Target: hemerythrin domain-containing protein, from unclassified Nocardioides: MNEAPRDTTLAATTPMEALEREHQEVDAGLEYFVAHGIAGAPQLRTALAALRRHIFVEEECLFPMLQDPALRMPLFVMLTEHRDLWRTMEEIDAALDGEGSSDRLQALGRTLLAQLDRHNSKEEPIIYAHAATSLPPEAAASLTETIATIEVPAGWSPATDD
Starting antibody Fv, heavy chain (HC) then light chain (LC), each numbered sequentially from its own first residue: VH: EVQLVESGPGLVKPSETLSLTCTVSRFSIRRLRWTWIRQPPGKGLEWIGGINSVGITSYSSWAKSRVTISVDTSKNQFSLKLSSVTAADTAVYYCAREGYIDGWYIWQFGLWGQGTLVTVSS VL: DIQMTQSPSSLSASVGDRVTITCQSIKSISFNLLGWYQQKPGKAPKLLIYEASSLQSGVPSRFSGSGSGTDFTLTISSLQPEDFATYYCAGIDFYTGRATFGQGTKVEIK

In silico complex, binder last:
């Protein structure tokens, strides 16, 4: 008896689909943490690691390929928001290491979810939709493989303007 | 506290270039976006243009043929040059920061200078 | 450029009145990049509302914003003496970074 294919045949066939799925996975992990408190800390840690890697892939692999002048201001906004997300994640890390209360950790989790909602609601219809139609097929395929295999270098963080 | 202060000549002759500088203190101009807005006496606010931290400019359609906005990162300043001025360019000129509202990047004019009156007259 | 029409251009009201100011754009304002500003004579404008409906910290809760797309409203639920001022909306185009202010609404003592 053959099982019907699920998720494995639909998973991450394009780089944009992979990145959108990562948005959903990060959101789910954060939502679980917010709903369950400290019992959800493993899901929080997994979501933070995924979000950091996601930002790295966007800034170092995707955004440099997007040269259309119509995207210059949108990409500036995305990069600026990545710094806010990163700062919030650093505050969460500090709270997890015992520098904050459980109430503060919960508030930071809700803050990160709100930041992601504002960010992803612009990124998906503007950046991802544009990339889906403008990247050549071979560049898109290469990006998909890079997303699947790339590791974040130790100590990498979003570019600072300071 | 972060402050924005407009500076430049208060009187400019017709047909010459209006030149203003905004000095930013306690915040790096290499971040966010910076804008010029003006208000003719007794009239409403008019957006002129802005420049982001990587040098990308946007100008209103009425201004773009006459306006240059630039950044001097070494002085933590951005400037406005408006060429070929007439009496219609008499206004209070404000500089403003776009973003960083309540500790978060929000794309609106959250922080303003006090404004400086520039009069165009012979 | 975004074309913005603000209504009314002026109004007279008494302390305690509910005041409603509207701002209409011909072009839809993507992602609710619409703010409301208060300006008193001789002062720089002050942001009240961002993203159409979010209240900036320190702004009294009697101020509220609503709307999306092309139609936006600022409401003052119970006008106070310090609220007599001129109010502006401003829309920003997400793609170009171009902004436009409405022409303003002067709120005066009746």
């Amino acid at each position: 008896m053959n099982e019907a294919p699920r998720d494995t045949t639909l998973a991450a066939t394009t780089p944009m689909e992979a990145l959108e799925r990562e948005h959903q996975e990060v959101d789910a992990g954060l939502e679980y943490f917010v709903a369950h408190g400290i019992a959800g800390a493993p899901q929080l840690r997994t979501a933070l690691a995924a979000l950091r890697r996601h930002i790295f892939v966007e800034e170092e692999c995707l955004f440099p390929m997007l040269q259309d002048p119509a995207l210059r201001m949108p990409l500036f906004v995305m990069l600026t928001e990545h710094r806010d997300l990163w700062r919030t994640m650093e505050e969460i890390d500090a709270a997890l290491d015992g520098e904050g209360s459980s109430d503060r950790l919960q508030a930071l989790g809700r803050t990160l979810l709100a930041q992601l909602d504002r960010h992803n609601s612009k990124e998906e219809p503007i950046i991802y939709a544009h990339a889906a139609t403008s990247l050549p097929p071979e560049a898109a395929a290469s990006l998909t493989e890079t997303i699947a295999t790339i590791e974040v270098p130790a100590g990498w963080s979003p570019a600072t303007d300071d | 506290e972060v402050q924005l202060v407009e500076s430049g000549p208060g009187l400019v002759k017709p047909s010459e270039t209006l030149s203003l500088t905004c000095t930013v203190s306690r915040f790096s101009i290499r971040r966010l976006r910076w804008t010029w807005i003006r208000q003719p006496p007794g009239k409403g606010l008019e957006w002129i243009g802005g420049i982001n931290s990587v040098g990308i400019t946007s100008y209103s359609s009425w201004a773009k043929s006459r306006v240059t906005i630039s950044v001097d990162t070494s002085k933590n300043q951005f400037s406005l040059k408006l060429s070929s001025v007439t009496a219609a360019d008499t206004a209070v000129y404000y500089c403003a920061r776009e973003g960083y509202i309540d500790g978060w990047y929000i794309w609106q004019f959250g922080l303003w200078g006090q404004g400086t009156l520039v009069t165009v007259s012979s | 450029d975004i074309q913005m029409t603000q209504s009314p251009s002026s109004l007279s009201a008494s302390v305690g009145d509910r005041v409603t100011i509207t701002c209409q754009s011909i072009k839809s304002i993507s992602f609710n990049l619409l703010g409301w500003y208060q300006q008193k004579p001789g002062k720089a404008p002050k942001l009240l509302i961002y993203e159409a409906s979010s209240l900036q910290s320190g702004v009294p809760s009697r101020f509220s914003g609503s709307g999306s797309g092309t139609d936006f409203t600022l409401t003052i639920s119970s006008l106070q003496p310090e609220d007599f001022a001129t109010y502006y909306c401003a829309g920003i185009d997400f793609y170009t970074g171009r902004a436009t202010f409405g022409q303003g609404t002067k709120v005066e003592i009746k």
The structures and every stated effect on binding come from computer prediction; none has been measured in a laboratory.

Is binding to the target preserved, improved, or reduced following HC Y105L, a mutation in CDR-H3 of the starting design?

Prediction: Improved, so this mutant becomes the incumbent. HC Tyr105 rests against target Thr80, while its backbone hydrogen-bonds to target Asp84 and Arg118. HC Leu105 gives up those backbone bonds but lies against target Thr80, Glu81 and Asp84. A plausible reason is that a compact, nonpolar side chain suits this spot better than a large ring. Nearby, HC Trp107 shifts from target Met73 toward Phe76 and Thr80.

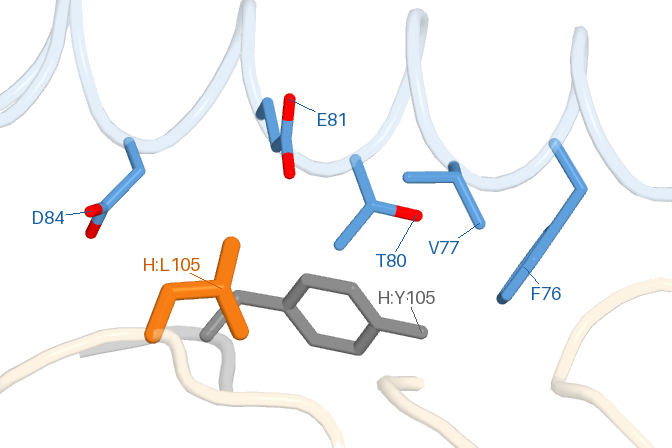
HC Y105L, with the old side chain in gray, the new one in orange and target residues Phe76, Val77, Thr80, Glu81 and Asp84 in blue. These views use one predicted model apiece and draw its polar contacts as dashes; the text counts only contacts that most of the models share.

Could you please describe how the HC R33Y + E98L variant fares against the target compared with the incumbent?

Prediction: It fares better, and both mutations are carried forward. HC Arg33, in CDR-H1, sits against target Met73 and Phe76; HC Tyr33 keeps only the Met73 contact in this model. HC Glu98, in CDR-H3, has no steady target contact, and neither does HC Leu98. The contacts therefore don't explain the gain, and the pair can't be separated. One possibility is that an uncharged aromatic ring is more at home than arginine beside nonpolar Met73.

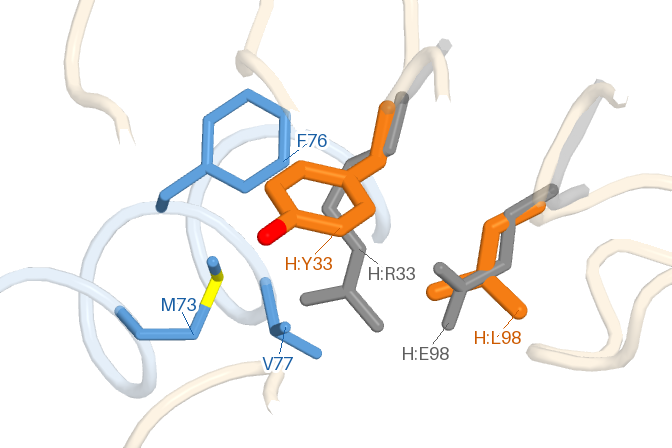
HC R33Y and HC E98L, shown with target residues Met73, Phe76 and Val77.

Might the HC W107R variant be expected to bind the target more poorly?

Prediction: Yes, much poorer binding is expected, and the incumbent stays. HC Trp107, in CDR-H3, packs on target Val77 and Thr80 and hydrogen-bonds to target Glu81. HC Arg107 keeps only Val77. Contacts made by neighbors also disappear: HC Leu105 with target Asp84, HC Ile106 with target Arg118, and LC Phe31 with target Pro125. Arginine probably fails here because it is charged and lacks tryptophan's broad aromatic surface; its opposite charge to Glu81 yields no contact with that residue.

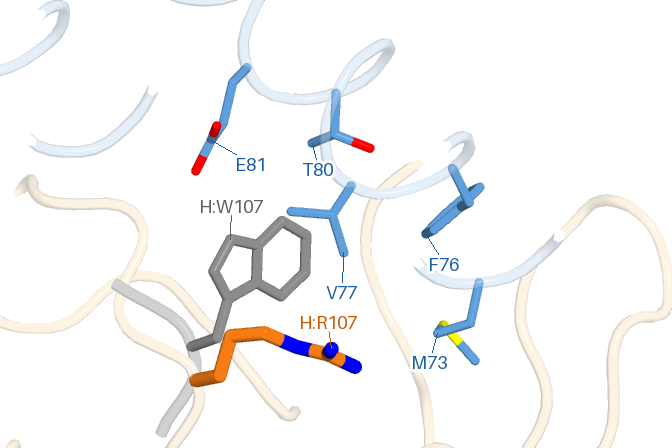
HC W107R, shown with target residues Met73, Phe76, Val77, Thr80 and Glu81.

What's the likely effect of HC I56V, in CDR-H2?

Prediction: Likely no real change, and the incumbent is kept. HC Ile56 packs on target Arg72, whereas HC Val56 has no steady target contact. Valine is slightly smaller and equally nonpolar, which may be why it loses the contact. That the loss costs so little suggests the isoleucine contact contributes little to the predicted binding.

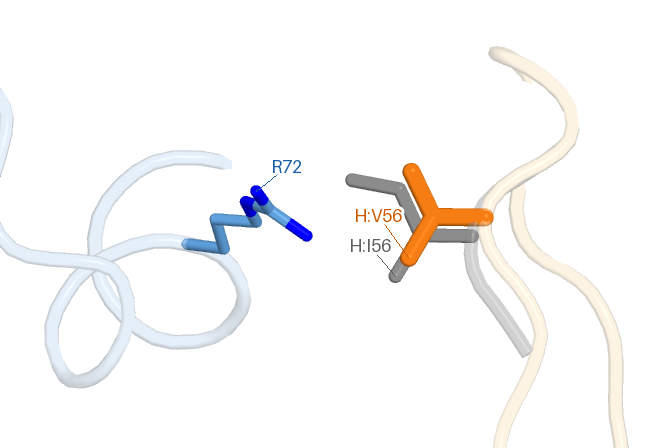
HC I56V, shown with target residue Arg72.

Is binding to the target preserved, improved, or reduced following HC I106N, in CDR-H3?

Prediction: Reduced, and the incumbent stays. HC Ile106 packs against target Arg118, but HC Asn106 only grazes it. The likely reason is that asparagine is polar and offers less nonpolar surface to lie along the arginine. This is a single mutation, so the predicted loss belongs to position 106 alone.

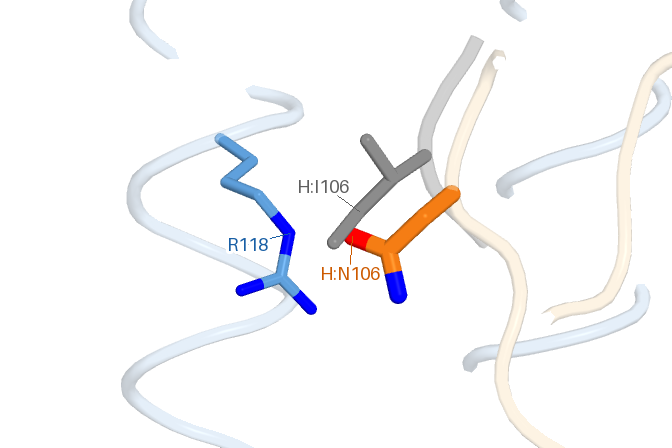
HC I106N, shown with target residue Arg118.

How, does the HC S28R + W104E variant fare against the target compared with the incumbent?

Prediction: It fares worse, and neither mutation is kept. HC Trp104, in CDR-H3, packs on target Thr111, Ala114 and Gln115. HC Glu104 swaps those contacts for a salt bridge with target Arg118. HC Ser28, in CDR-H1, makes only slight contact with target Asp161 and Asp162, and HC Arg28 makes none that is steady. The new salt bridge probably doesn't repay the lost tryptophan surface, though the share owed to S28R is unknown.

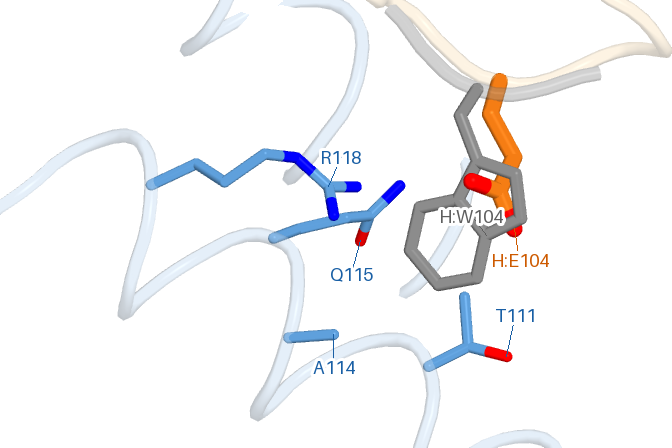
HC W104E, shown with target residues Thr111, Ala114, Gln115 and Arg118.

Might the HC I56L + LC F94L variant be expected to bind the target more poorly?

Prediction: No; it should bind better, and this mutant becomes the incumbent. HC Leu56, in CDR-H2, keeps the contact with target Arg72 and adds Met73 and Phe76. LC Phe94, in CDR-L3, touches target Pro74, Val77, Lys122 and Ile126; LC Leu94 keeps only Val77 and Lys122. The nonpolar contacts added at HC 56 are a likely source of the gain, but the two mutations arrive together and the credit stays shared. Elsewhere, HC Tyr33 now reaches target Phe76 and LC Phe31 reaches target Ser121.

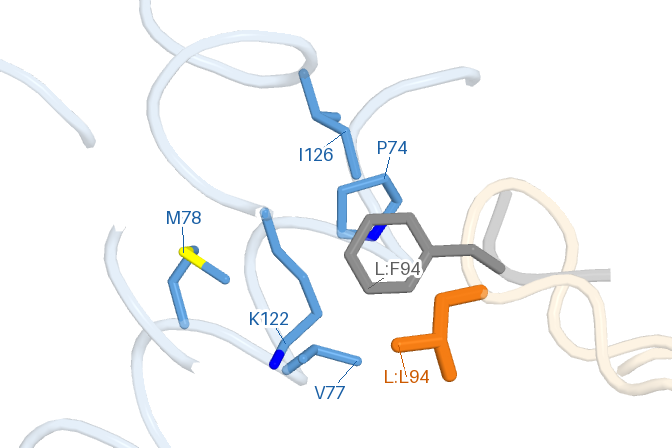
LC F94L, shown with target residues Pro74, Val77, Met78, Lys122 and Ile126.

What's the likely effect of HC R30E + L105T?

Prediction: Likely a loss in binding, so the incumbent stays. HC Arg30, in CDR-H1, packs on target Asp161, and HC Glu30 loses that contact. HC Thr105 still packs on target Thr80 and hydrogen-bonds to target Asp84 through both side chain and backbone, but it no longer touches Glu81. The hydrogen bond from HC Tyr100 to Asp84 also vanishes. Placing glutamate near an aspartate of the same charge is a probable drawback; how much threonine adds can't be told.

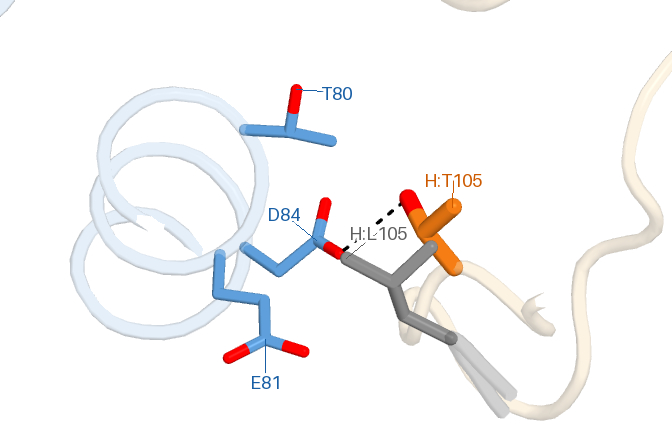
HC L105T, shown with target residues Thr80, Glu81 and Asp84.

Is binding to the target preserved, improved, or reduced following LC F31L + L94I?

Prediction: Strongly reduced, and the incumbent stays. LC Phe31, in CDR-L1, packs on target Ser121, Lys122, Pro125 and Ile126; LC Leu31 retains only Lys122. LC Ile94 keeps Val77 but drops Lys122. On the heavy chain, Tyr33, Leu56 and Trp107 all lose contact with target Phe76. Leucine's smaller, non-aromatic side chain probably can't cover what phenylalanine covers at LC 31, though the two mutations aren't tested apart.

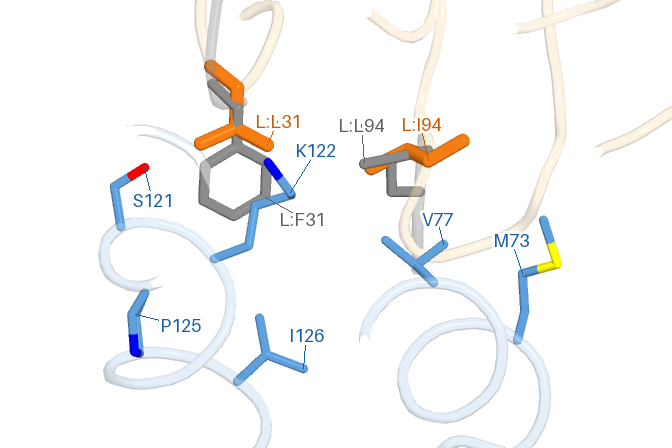
LC F31L and LC L94I, shown with target residues Met73, Val77, Ser121, Lys122, Pro125 and Ile126.

How does the HC Y33D + LC Y95F variant compare with the incumbent against the target?

Prediction: It fares worse, and both mutations are dropped. HC Tyr33 packs on target Met73 and Phe76, while HC Asp33 has no steady contact. LC Phe95, in CDR-L3, still packs on target Ile126, just as LC Tyr95 does. The backbone of HC Arg31 gains a hydrogen bond to target Asp161, but HC Leu56 and HC Trp107 lose Phe76. A small, charged aspartate is likely a poor partner for nonpolar Met73 and Phe76; any effect of Y95F remains unisolated.

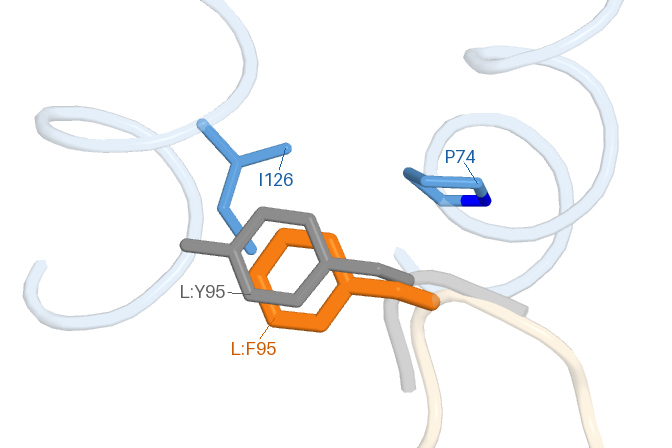
LC Y95F, shown with target residues Pro74 and Ile126.

Might the HC L32N + Y100F variant be expected to bind the target more poorly?

Prediction: Yes, poorer binding is expected, and the incumbent stays. HC Tyr100, in CDR-H3, hydrogen-bonds to target Asp84; HC Phe100 merely packs on it. HC Leu32, in CDR-H1, makes only slight contact with the target, as does HC Asn32. HC Ser53 and Val54 gain contacts with target Asp162, while HC Trp104 loses Ala114 and HC Ile106 loses Arg118. Losing the tyrosine hydroxyl, and the hydrogen bond with it, is a likely contributor, but L32N may share the blame.

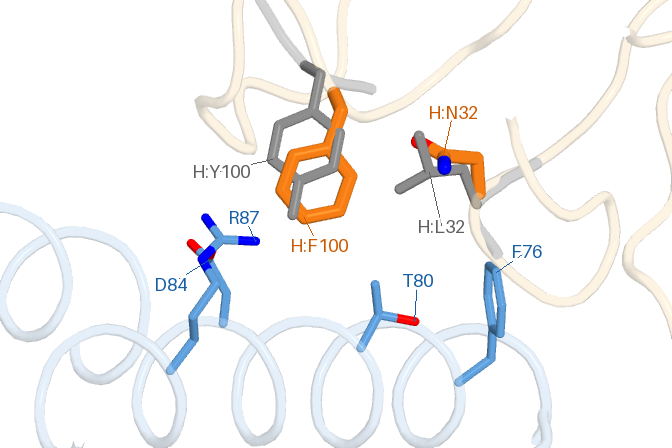
HC Y100F and HC L32N, shown with target residues Phe76, Thr80, Asp84 and Arg87.

What's the likely effect of HC R31M + W104E?

Prediction: Likely a large loss in binding, and the incumbent stays. HC Arg31, in CDR-H1, sits near target Arg87, which has the same charge; HC Met31 removes that clash and lightly touches target Thr80. HC Trp104 gives up target Thr111, Ala114 and Gln115, and this time HC Glu104 finds no steady partner. HC Tyr33, Leu56 and Trp107 also lose Phe76. Swapping a large aromatic side chain for a charged one probably does much of the harm, though the pair isn't separated.

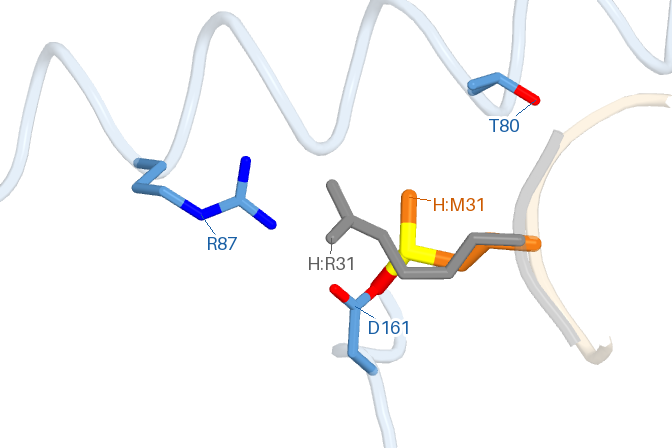
HC R31M, shown with target residues Thr80, Arg87 and Asp161.

Is binding to the target preserved, improved, or reduced following HC R30S + L56K?

Prediction: Reduced, with the incumbent unchanged. HC Leu56 packs on target Arg72, Met73 and Phe76; HC Lys56 loses that packing and places its positive charge close to Arg72. HC Ser30 still packs on target Asp161 and hydrogen-bonds to its backbone. Like-charge repulsion at HC 56 is the likelier problem, but the mutations are tested only together.

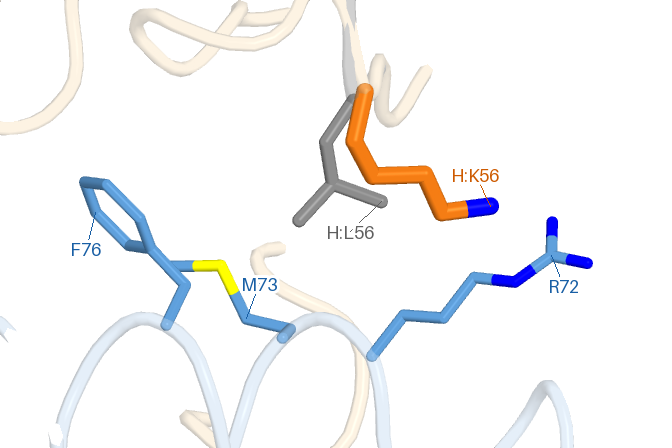
HC L56K, shown with target residues Arg72, Met73 and Phe76.

How does the HC L105Y variant fare against the target, compared with the incumbent?

Prediction: It fares far worse, and the incumbent stays. HC Tyr105 keeps target Glu81 and Asp84 but loses Thr80. LC Leu94 picks up target Ile126, while HC Leu56 loses Phe76 and LC Phe31 loses Ser121. Tyrosine's larger, more polar side chain probably suits this spot less well than leucine. With no other mutation present, the predicted loss can be assigned to position 105.

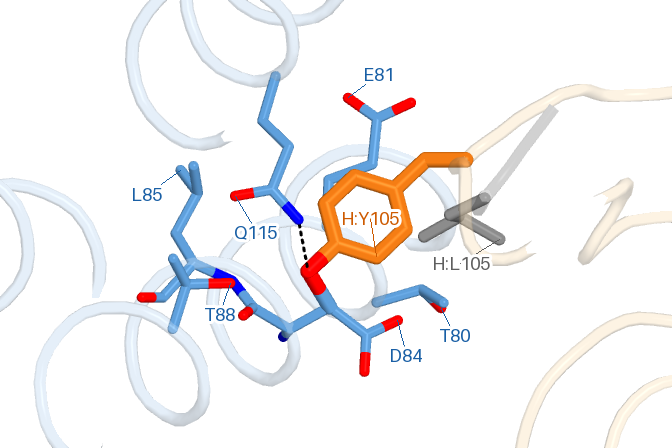
HC L105Y, shown with target residues Thr80, Glu81, Asp84, Leu85, Thr88 and Gln115.

Might the HC Y100R + LC L94F variant be expected to bind the target more poorly?

Prediction: Yes, poorer binding is expected, and neither mutation is kept. HC Arg100 forms a salt bridge with target Asp84, but also lies close to target Arg87, which repels it. LC Phe94 regains target Pro74 and Ile126 alongside Val77 and Lys122. Even so, HC Tyr33 and HC Leu56 lose Phe76, and LC Phe31 loses Ser121. The repulsion from Arg87 may offset the salt bridge; the part played by LC 94 is unclear.

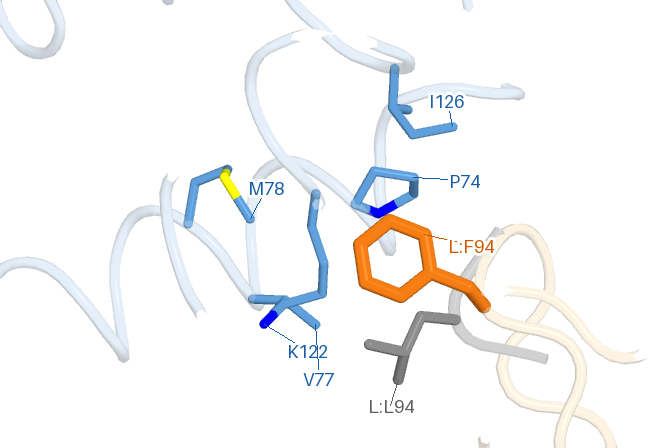
LC L94F, shown with target residues Pro74, Val77, Met78, Lys122 and Ile126.

What's the likely effect of HC Y100E + L105Y?

Prediction: Likely a large loss in binding, leaving the incumbent in place. HC Glu100 has no steady target contact, so the hydrogen bond to target Asp84 is gone. HC Tyr105 packs on the same three residues as HC Leu105: target Thr80, Glu81 and Asp84. Glutamate shares Asp84's negative charge and is probably unwelcome there, while L105Y is already predicted to be harmful by itself.

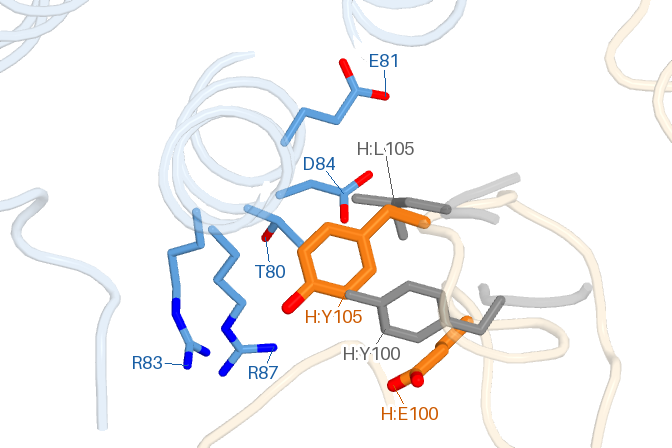
HC L105Y and HC Y100E, shown with target residues Thr80, Glu81, Arg83, Asp84 and Arg87.

The overall best is the HC I56L + LC F94L mutant, which also carries HC Y105L, R33Y and E98L. It is predicted to bind far better than the starting design: VH: EVQLVESGPGLVKPSETLSLTCTVSRFSIRRLYWTWIRQPPGKGLEWIGGINSVGLTSYSSWAKSRVTISVDTSKNQFSLKLSSVTAADTAVYYCARLGYIDGWLIWQFGLWGQGTLVTVSS VL: DIQMTQSPSSLSASVGDRVTITCQSIKSISFNLLGWYQQKPGKAPKLLIYEASSLQSGVPSRFSGSGSGTDFTLTISSLQPEDFATYYCAGIDLYTGRATFGQGTKVEIK

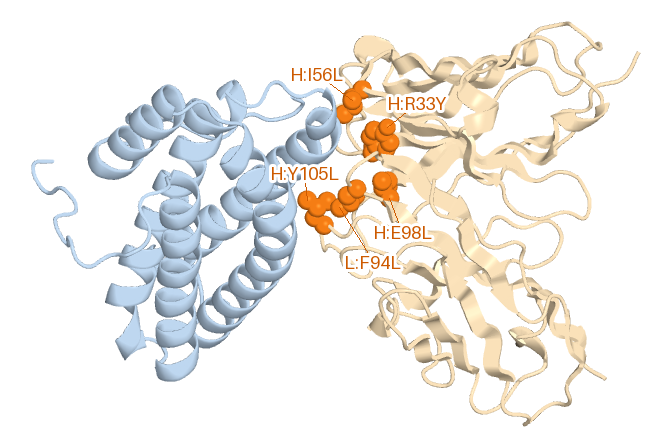
The whole final complex, with the target in pale blue, the binder in pale orange and the side chains that differ from the start as orange spheres.

What does this target want from a binder? The predictions favor a largely nonpolar heavy-chain surface over target Met73, Phe76, Val77 and Thr80. The clearest evidence comes from mutations tested alone: leucine rather than tyrosine at HC 105, tryptophan rather than arginine at HC 107, and isoleucine rather than asparagine at HC 106. At HC 56, leucine is favored, valine roughly matches isoleucine, and lysine looks unsuitable beside target Arg72, though leucine and lysine are each tested only with a partner mutation.

Other lessons are more tentative for the same reason. Tyrosine appears to suit HC 33, and tryptophan HC 104, where both mutants carrying glutamate lose. Tyrosine also seems best at HC 100, where it can hydrogen-bond to target Asp84; phenylalanine, arginine and glutamate all appear in losing mutants. On the light chain, phenylalanine at LC 31 covers target Lys122, Pro125 and Ile126, and leucine at LC 94 sits in the best design. LC Glu51 pairs with target Arg118 in the model, but no mutation tests it.

The predictions advise against putting charge into the nonpolar patch, or like charge beside target Arg72, Asp84 or Asp161. They also caution that a new salt bridge or hydrogen bond may not make up for lost packing.